The target is a glutaredoxin from Pezizomycotina.

Target sequence: MSAAKTKAQSIIDENPVAVFSKSYCPYCKATKQLLSDAGAKYYTIELDQVDDGADIQAALREINGQSSVPNIYINKKHIGGNSDLQAKKGDLASLLKEAGAV

Starting nanobody, numbered sequentially along the chain: QVQLQESGGGLVQAGGSLRLSCAASGSIGLIYAMDWDRQAPGKQRELVATIANDGTTRYADSVKGRFTISRDNAKNTVYLQMNSLKPEDTAVYYCNADVPIGGNGLELYWGQGTQVTVSS

All structures and effects described here come from computation, and none has been measured in an experiment.

The first step is G102P+L108Y, both in the binder's CDR3, and predicted affinity rises. Proline gives up the glycine's backbone hydrogen bond to target Y27. The larger tyrosine keeps the leucine's contact with target Q57, reaches A54 as well, and forms a backbone hydrogen bond with S67. Wider coverage of that helix or a stiffer loop could be responsible, and both edits enter the parent sequence.

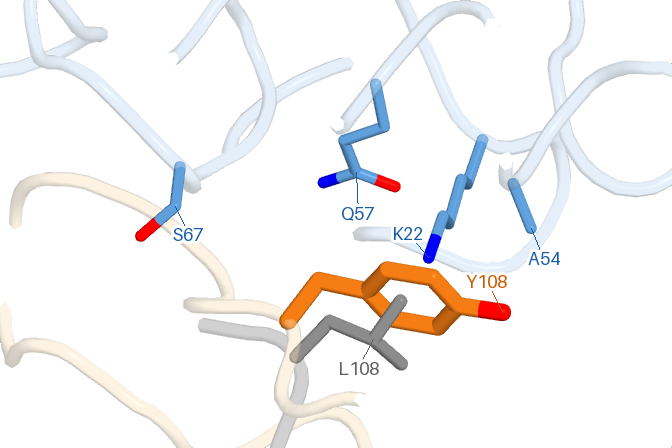
L108Y beside target K22, A54, Q57 and S67, with the old side chain gray, the new one orange and target residues blue. Throughout, dashed lines are the polar contacts of just the one model drawn; the text goes by what most predictions agree on, which may be fewer bonds.

With N104G+G105M+Y108N, the design ranks lower. Methionine finds new contacts with target Q66, S68, V69 and G81, but glycine removes the side chain that hydrogen-bonded to target N82 and S83. Binder N108 also loses the tyrosine's hold on target A54, Q57 and S67. The losses appear to outweigh the gain, and the parent sequence stays.

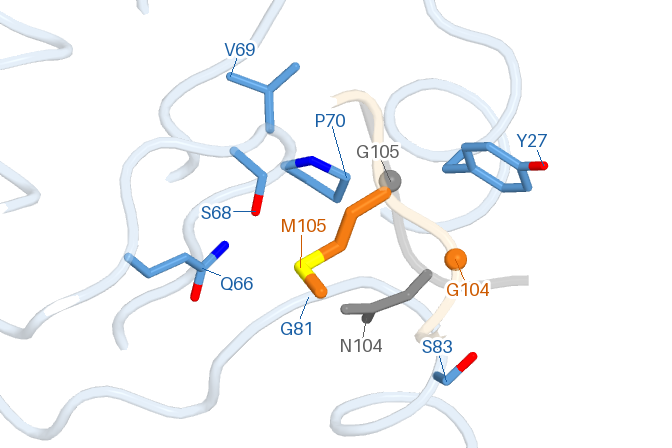
N104G+G105M with target Y27, Q66, S68, V69, P70, G81 and S83.

G103T is far less likely to bind, by the model. The parent's glycine hydrogen-bonds through its backbone to target N82 and S83, whereas the variant cannot be placed reliably. Threonine branches right next to the backbone, which may not suit this part of the loop.

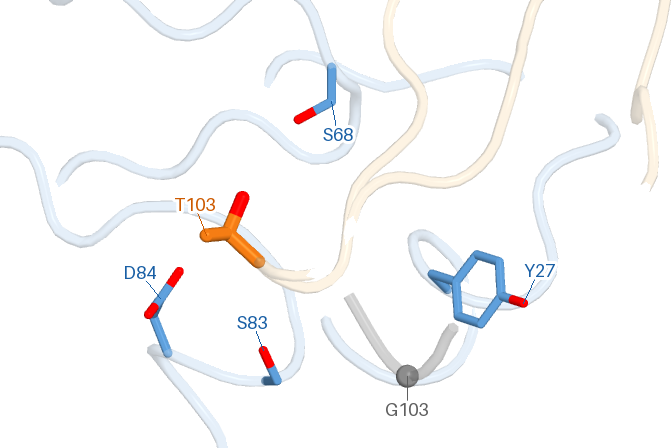
G103T laid onto the parent's pose, near target Y27, S68, S83 and D84.

For A52L, in CDR2, the predicted effect is positive. Both residues lie against target Y24, but leucine offers the ring more nonpolar surface. In the binder's framework, R45 gains a salt bridge to target D55 and L47 a backbone hydrogen bond to target D51, suggesting that the whole nanobody settles a little differently. L52 is carried forward.

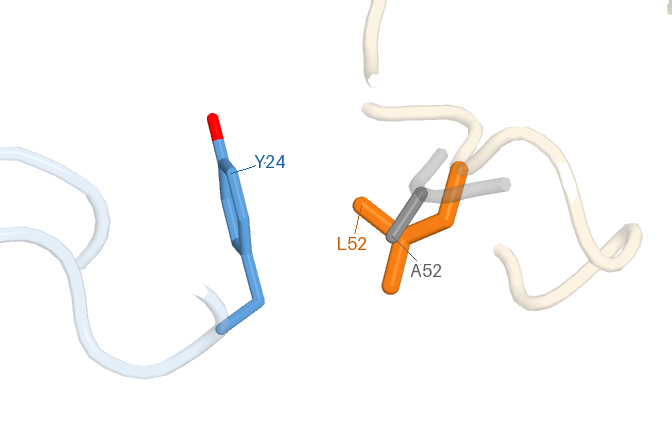
A52L against target Y24.

G103P+E107L leaves the ranking about where it was. Proline keeps the backbone hydrogen bond to target N82 but, lacking an amide hydrogen, loses the one to S83. Meanwhile binder P102 comes to rest on target Y27, and L107 touches target S68 as well as S67. These changes may cancel, and the pair is not adopted.

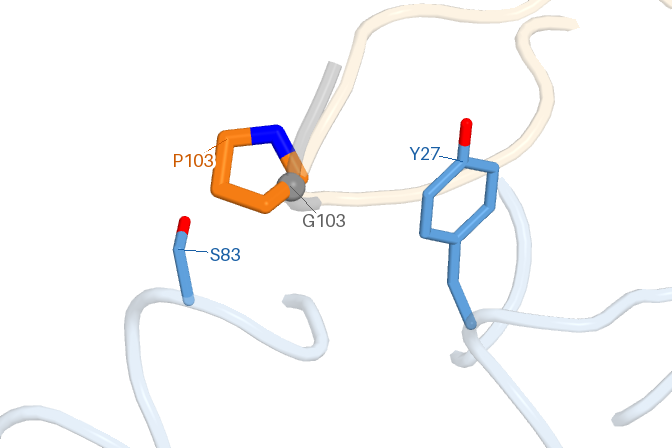
G103P near target Y27 and S83.

N53S+G103P+E107L also ranks level with the parent sequence. The two CDR3 edits make the same trade as before. Binder position 53, in CDR2, has no lasting contact with the target as either asparagine or serine, which fits its lack of effect.

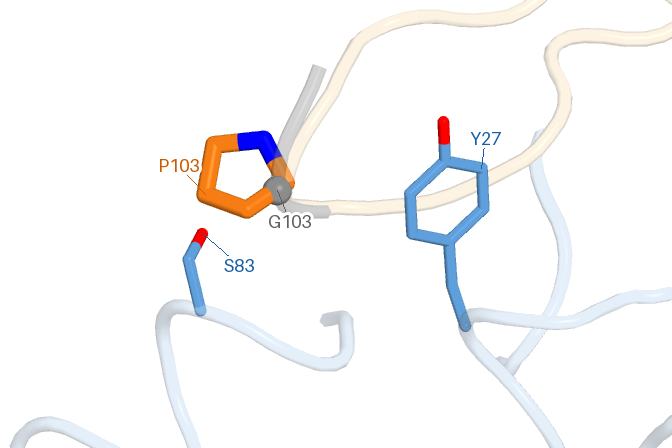
G103P in this variant, with target Y27 and S83.

E107L alone makes no appreciable difference to predicted affinity. Leucine adds target S68 to the glutamate's contact with S67, while binder L47 loses its bond to target D51. The binder does not seem to need a negative charge here, and the parent sequence is unchanged.

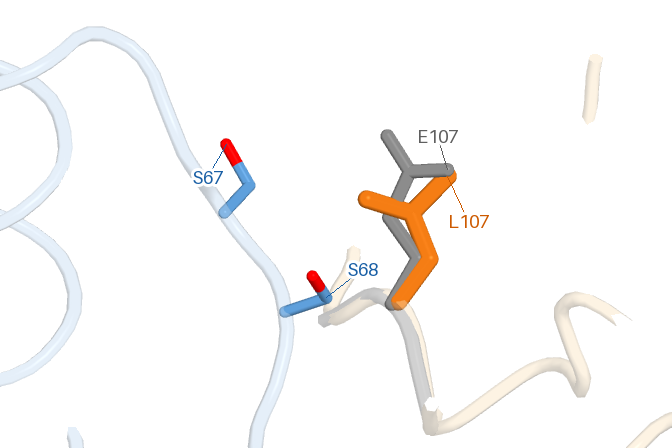
E107L beside target S67 and S68.

N104I+G105I is expected to be a much weaker binder, and the model finds no dependable arrangement for the complex. Isoleucine cannot reproduce the side-chain hydrogen bonds from binder N104 to target N82 and S83. At 105 it adds bulk where glycine only grazed target Y27, V69 and P70. Either edit could be the cause.

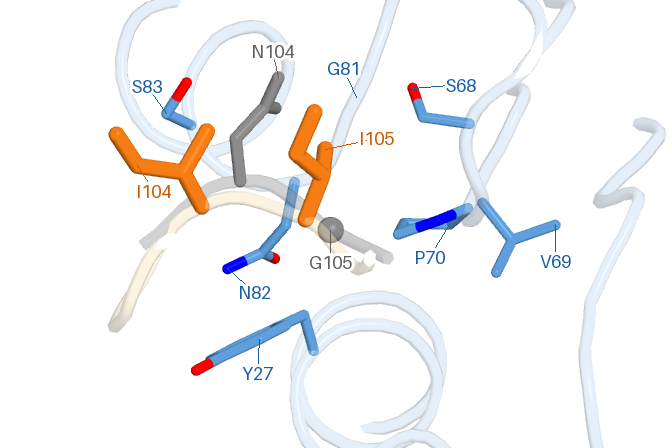
N104I+G105I among target Y27, S68, V69, P70, G81, N82 and S83.

Predicted affinity falls with G103Y+N104D+Y108L. Aspartate preserves the asparagine's hydrogen bonds but puts a negative charge close to target D84, where repulsion is plausible. Binder Y103 loses the backbone bond to target S83, and L108 no longer reaches target A54. Their separate costs are unknown, and none is kept.

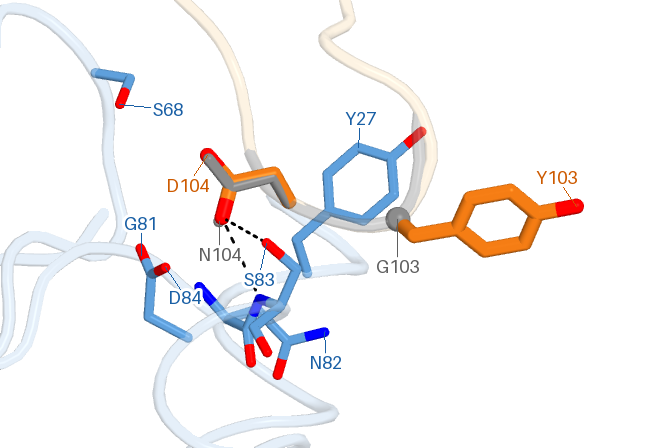
N104D+G103Y with target Y27, S68, G81, N82, S83 and D84.

M34T+G103P+E107L is more likely to bind, by the model. Binder P103 again holds target N82 without S83, P102 leans on Y27, and L107 stays against S67. Since the two CDR3 edits were neutral as a pair, M34T in CDR1 seems to make the difference, at least in their company. The contacts do not explain why, as neither methionine nor threonine steadily touches the target. All three edits join the parent sequence.

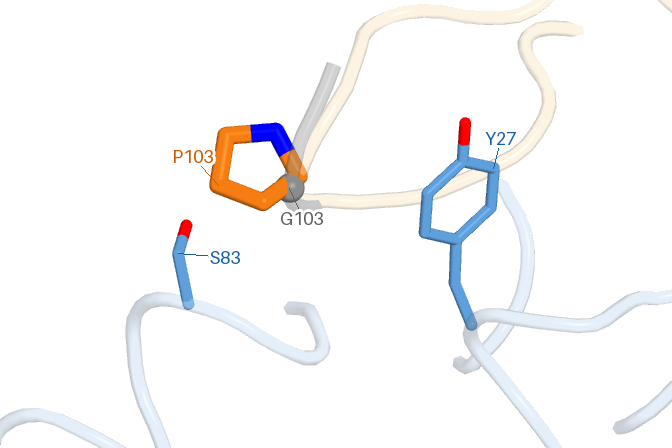
G103P as modelled in this step, next to target Y27 and S83.

G105L+L106F ranks far lower, and its position on the target is uncertain. In the parent, binder L106 nestles against target Y24, C25 and Y27 while its backbone pairs with V69. An aromatic ring there, or a leucine replacing the neighboring glycine, may be too much for the space.

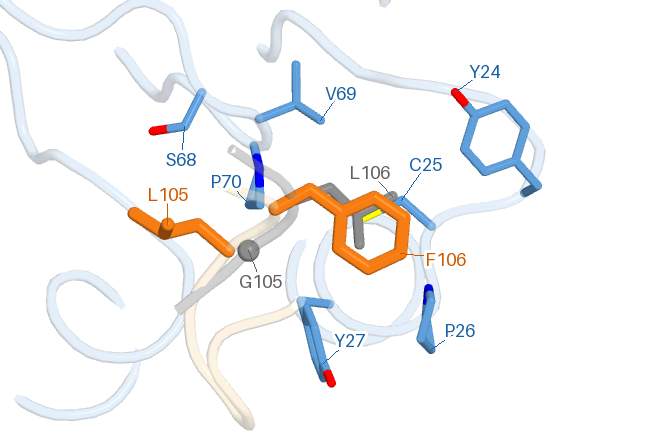
L106F+G105L with target Y24, C25, P26, Y27, S68, V69 and P70.

For L106I, the predicted effect is strongly negative. Isoleucine retains the leucine's partners and even adds contact with target V69. Elsewhere, however, binder Y32 loses target P26, and binder L47 and W110 lose hydrogen bonds to target D51 and A54. Moving the branch toward the backbone may unseat the wider interface, suggesting that shape matters here as well as hydrophobicity.

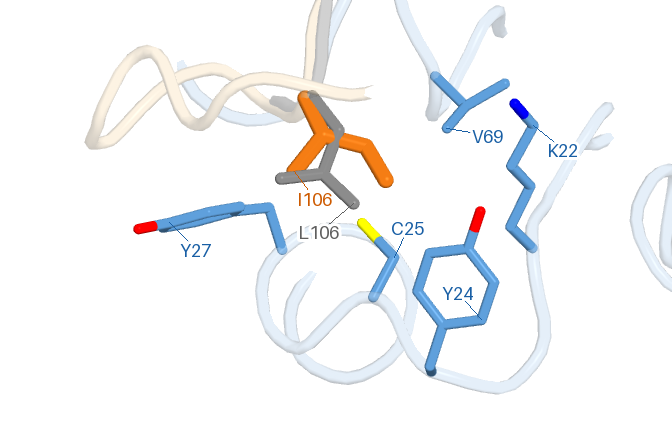
L106I among target K22, Y24, C25, Y27 and V69.

P103N is expected to be a weaker binder. Asparagine keeps the bond to target N82 and restores the backbone bond to S83, but binder P102 comes away from target Y27. Proline may help hold its neighbor against that ring, and the extra hydrogen bond does not appear to compensate. P103 stays.

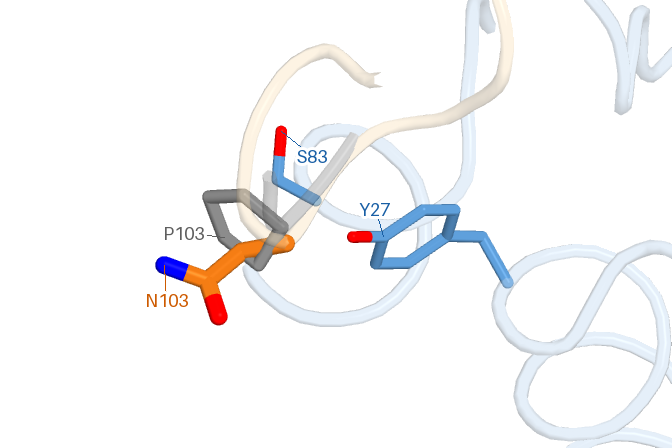
P103N near target Y27 and S83.

With P103F+L107D, predicted affinity falls sharply. Phenylalanine also regains the backbone bond to target S83, and aspartate hydrogen-bonds to target S67 and touches S68. Yet the framework lets go, with binder R45 losing its salt bridge to target D55 and L47 its bond to D51. The local gains may come at the expense of the overall fit.

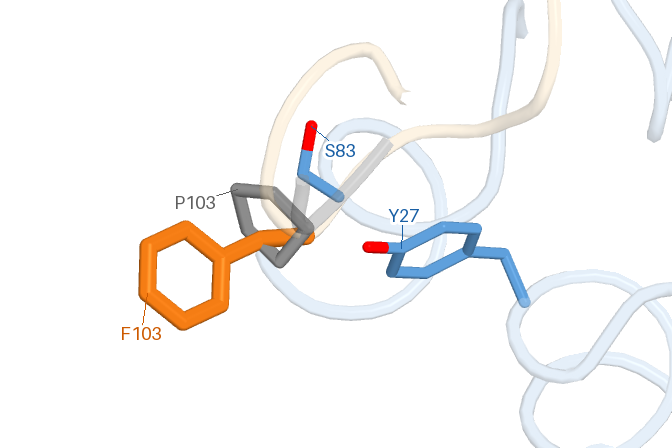
P103F near target Y27 and S83.

I101T+L106T is much less likely to bind, by the model, which cannot settle on a placement. Binder I101 only brushes target S68, so the likelier cause is the shorter, more polar threonine at 106, facing target Y24, C25 and Y27. The step does not separate the two edits.

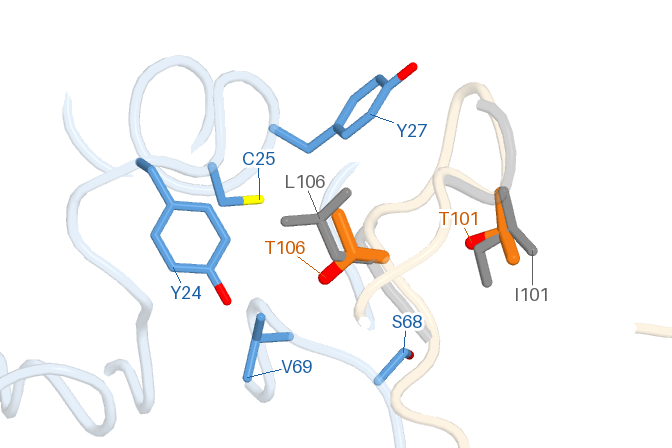
L106T+I101T with target Y24, C25, Y27, S68 and V69.

Y32N+G105L+Y108I ranks well below the parent sequence. In CDR1, the tyrosine's contacts with target Y24 and P26 and its hydrogen bond to the Y24 backbone shrink to a faint touch. Binder I108 keeps target Q57 but loses A54 and S67, and R45 loses its salt bridge. New contacts from binder L105 to target S68 and binder D35 to target K22 seem a poor exchange for two aromatic side chains.

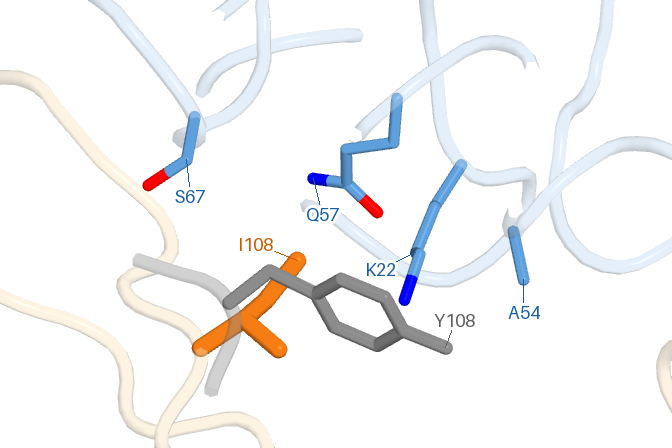
Y108I beside target K22, A54, Q57 and S67.

P102T+N104F+L106F has a large negative predicted effect and yields no trustworthy complex. It replaces the binder residue resting on target Y27, the amide bonded to N82 and S83, and the leucine beside C25 all at once. Crowding by the two rings and lost hydrogen bonds are both plausible causes.

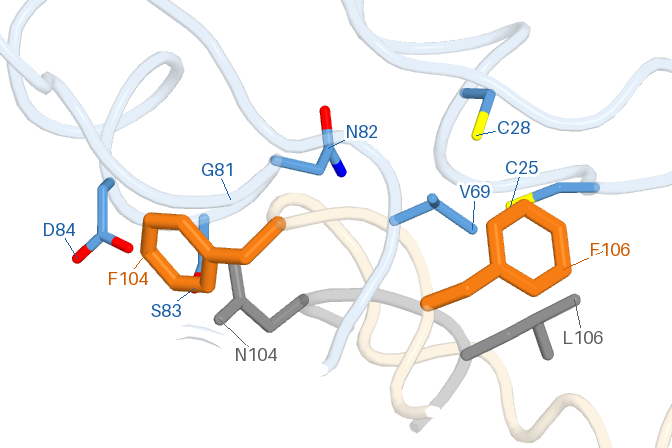
N104F+L106F laid onto the parent's pose, with target C25, C28, V69, G81, N82, S83 and D84.

Predicted affinity drops steeply for L52H+L106M. Histidine still meets target Y24, but methionine loses that ring while keeping C25, Y27 and the backbone bond to V69. Binder Y32 also loses target P26 and its hydrogen bond to Y24, and binder E46 ends up near the like-charged target D51. A looser fit around target Y24 may be the problem, though both edits border it.

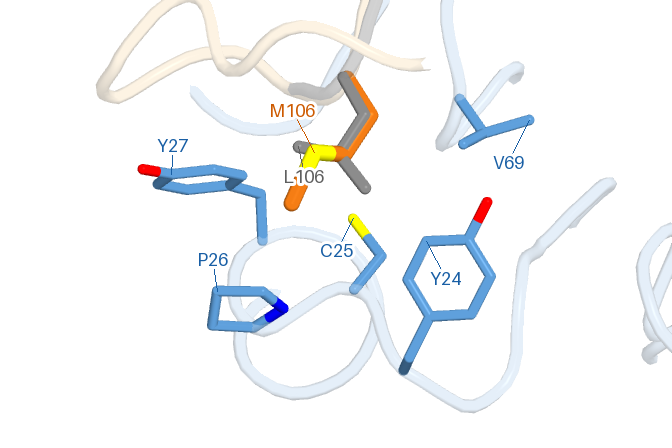
L106M among target Y24, C25, P26, Y27 and V69.

P103N+L106N is expected to be a far weaker binder, with no reliable docking geometry. P103N alone already ranked lower, and the larger fall here suggests that a polar amide at 106 is badly matched to the nonpolar surfaces of target Y24, C25 and Y27. The parent sequence stands.

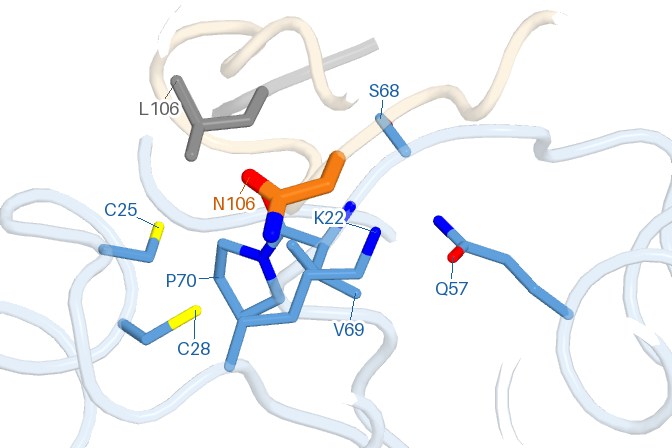
L106N laid onto the parent's pose, with target K22, C25, C28, Q57, S68, V69 and P70.

The best design overall carries M34T+A52L+G102P+G103P+E107L+L108Y. It ranks far higher than the start, and its interface is predicted with confidence.

Final sequence: QVQLQESGGGLVQAGGSLRLSCAASGSIGLIYATDWDRQAPGKQRELVATILNDGTTRYADSVKGRFTISRDNAKNTVYLQMNSLKPEDTAVYYCNADVPIPPNGLLYYWGQGTQVTVSS

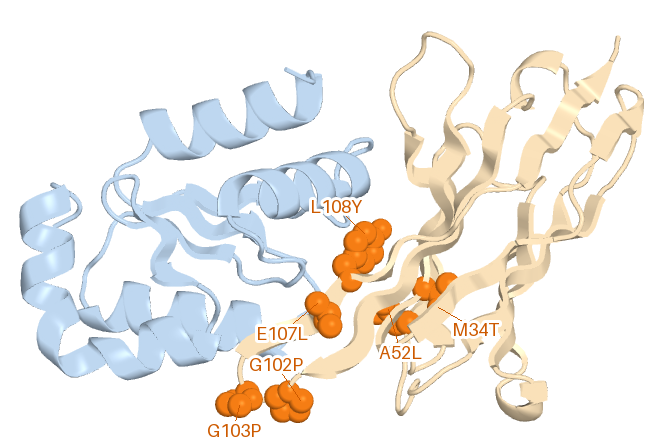
The whole final complex, with the target pale blue, the binder pale orange and side chains that differ from the start as orange spheres.

The predictions favor a CDR3 with leucine at 106, fitted against target Y24, C25 and Y27 and paired through its backbone with V69. Every variant that replaces it ranks far lower, even with isoleucine as the only edit. They also favor a neutral, hydrogen-bonding asparagine at 104 for target N82 and S83, glycine at 105, and tyrosine at 108 across target A54 and Q57, though these positions were only changed alongside others. The best design has prolines at 102 and 103 and threonine at 34, while 107 accepts glutamate or leucine.

Beyond that stretch, the model favors nonpolar and aromatic cover for target Y24, from binder L52 and Y32. Binder W110 lies along the target helix from A54 to R61, and binder D98, R45 and R58 form salt bridges with target K22, D55 and D48 respectively, although none of those four binder residues was varied. The predictions argue against threonine or asparagine at 103, bulk at 104 and 105, negative charge near target D84, and local gains that cost the framework its contacts.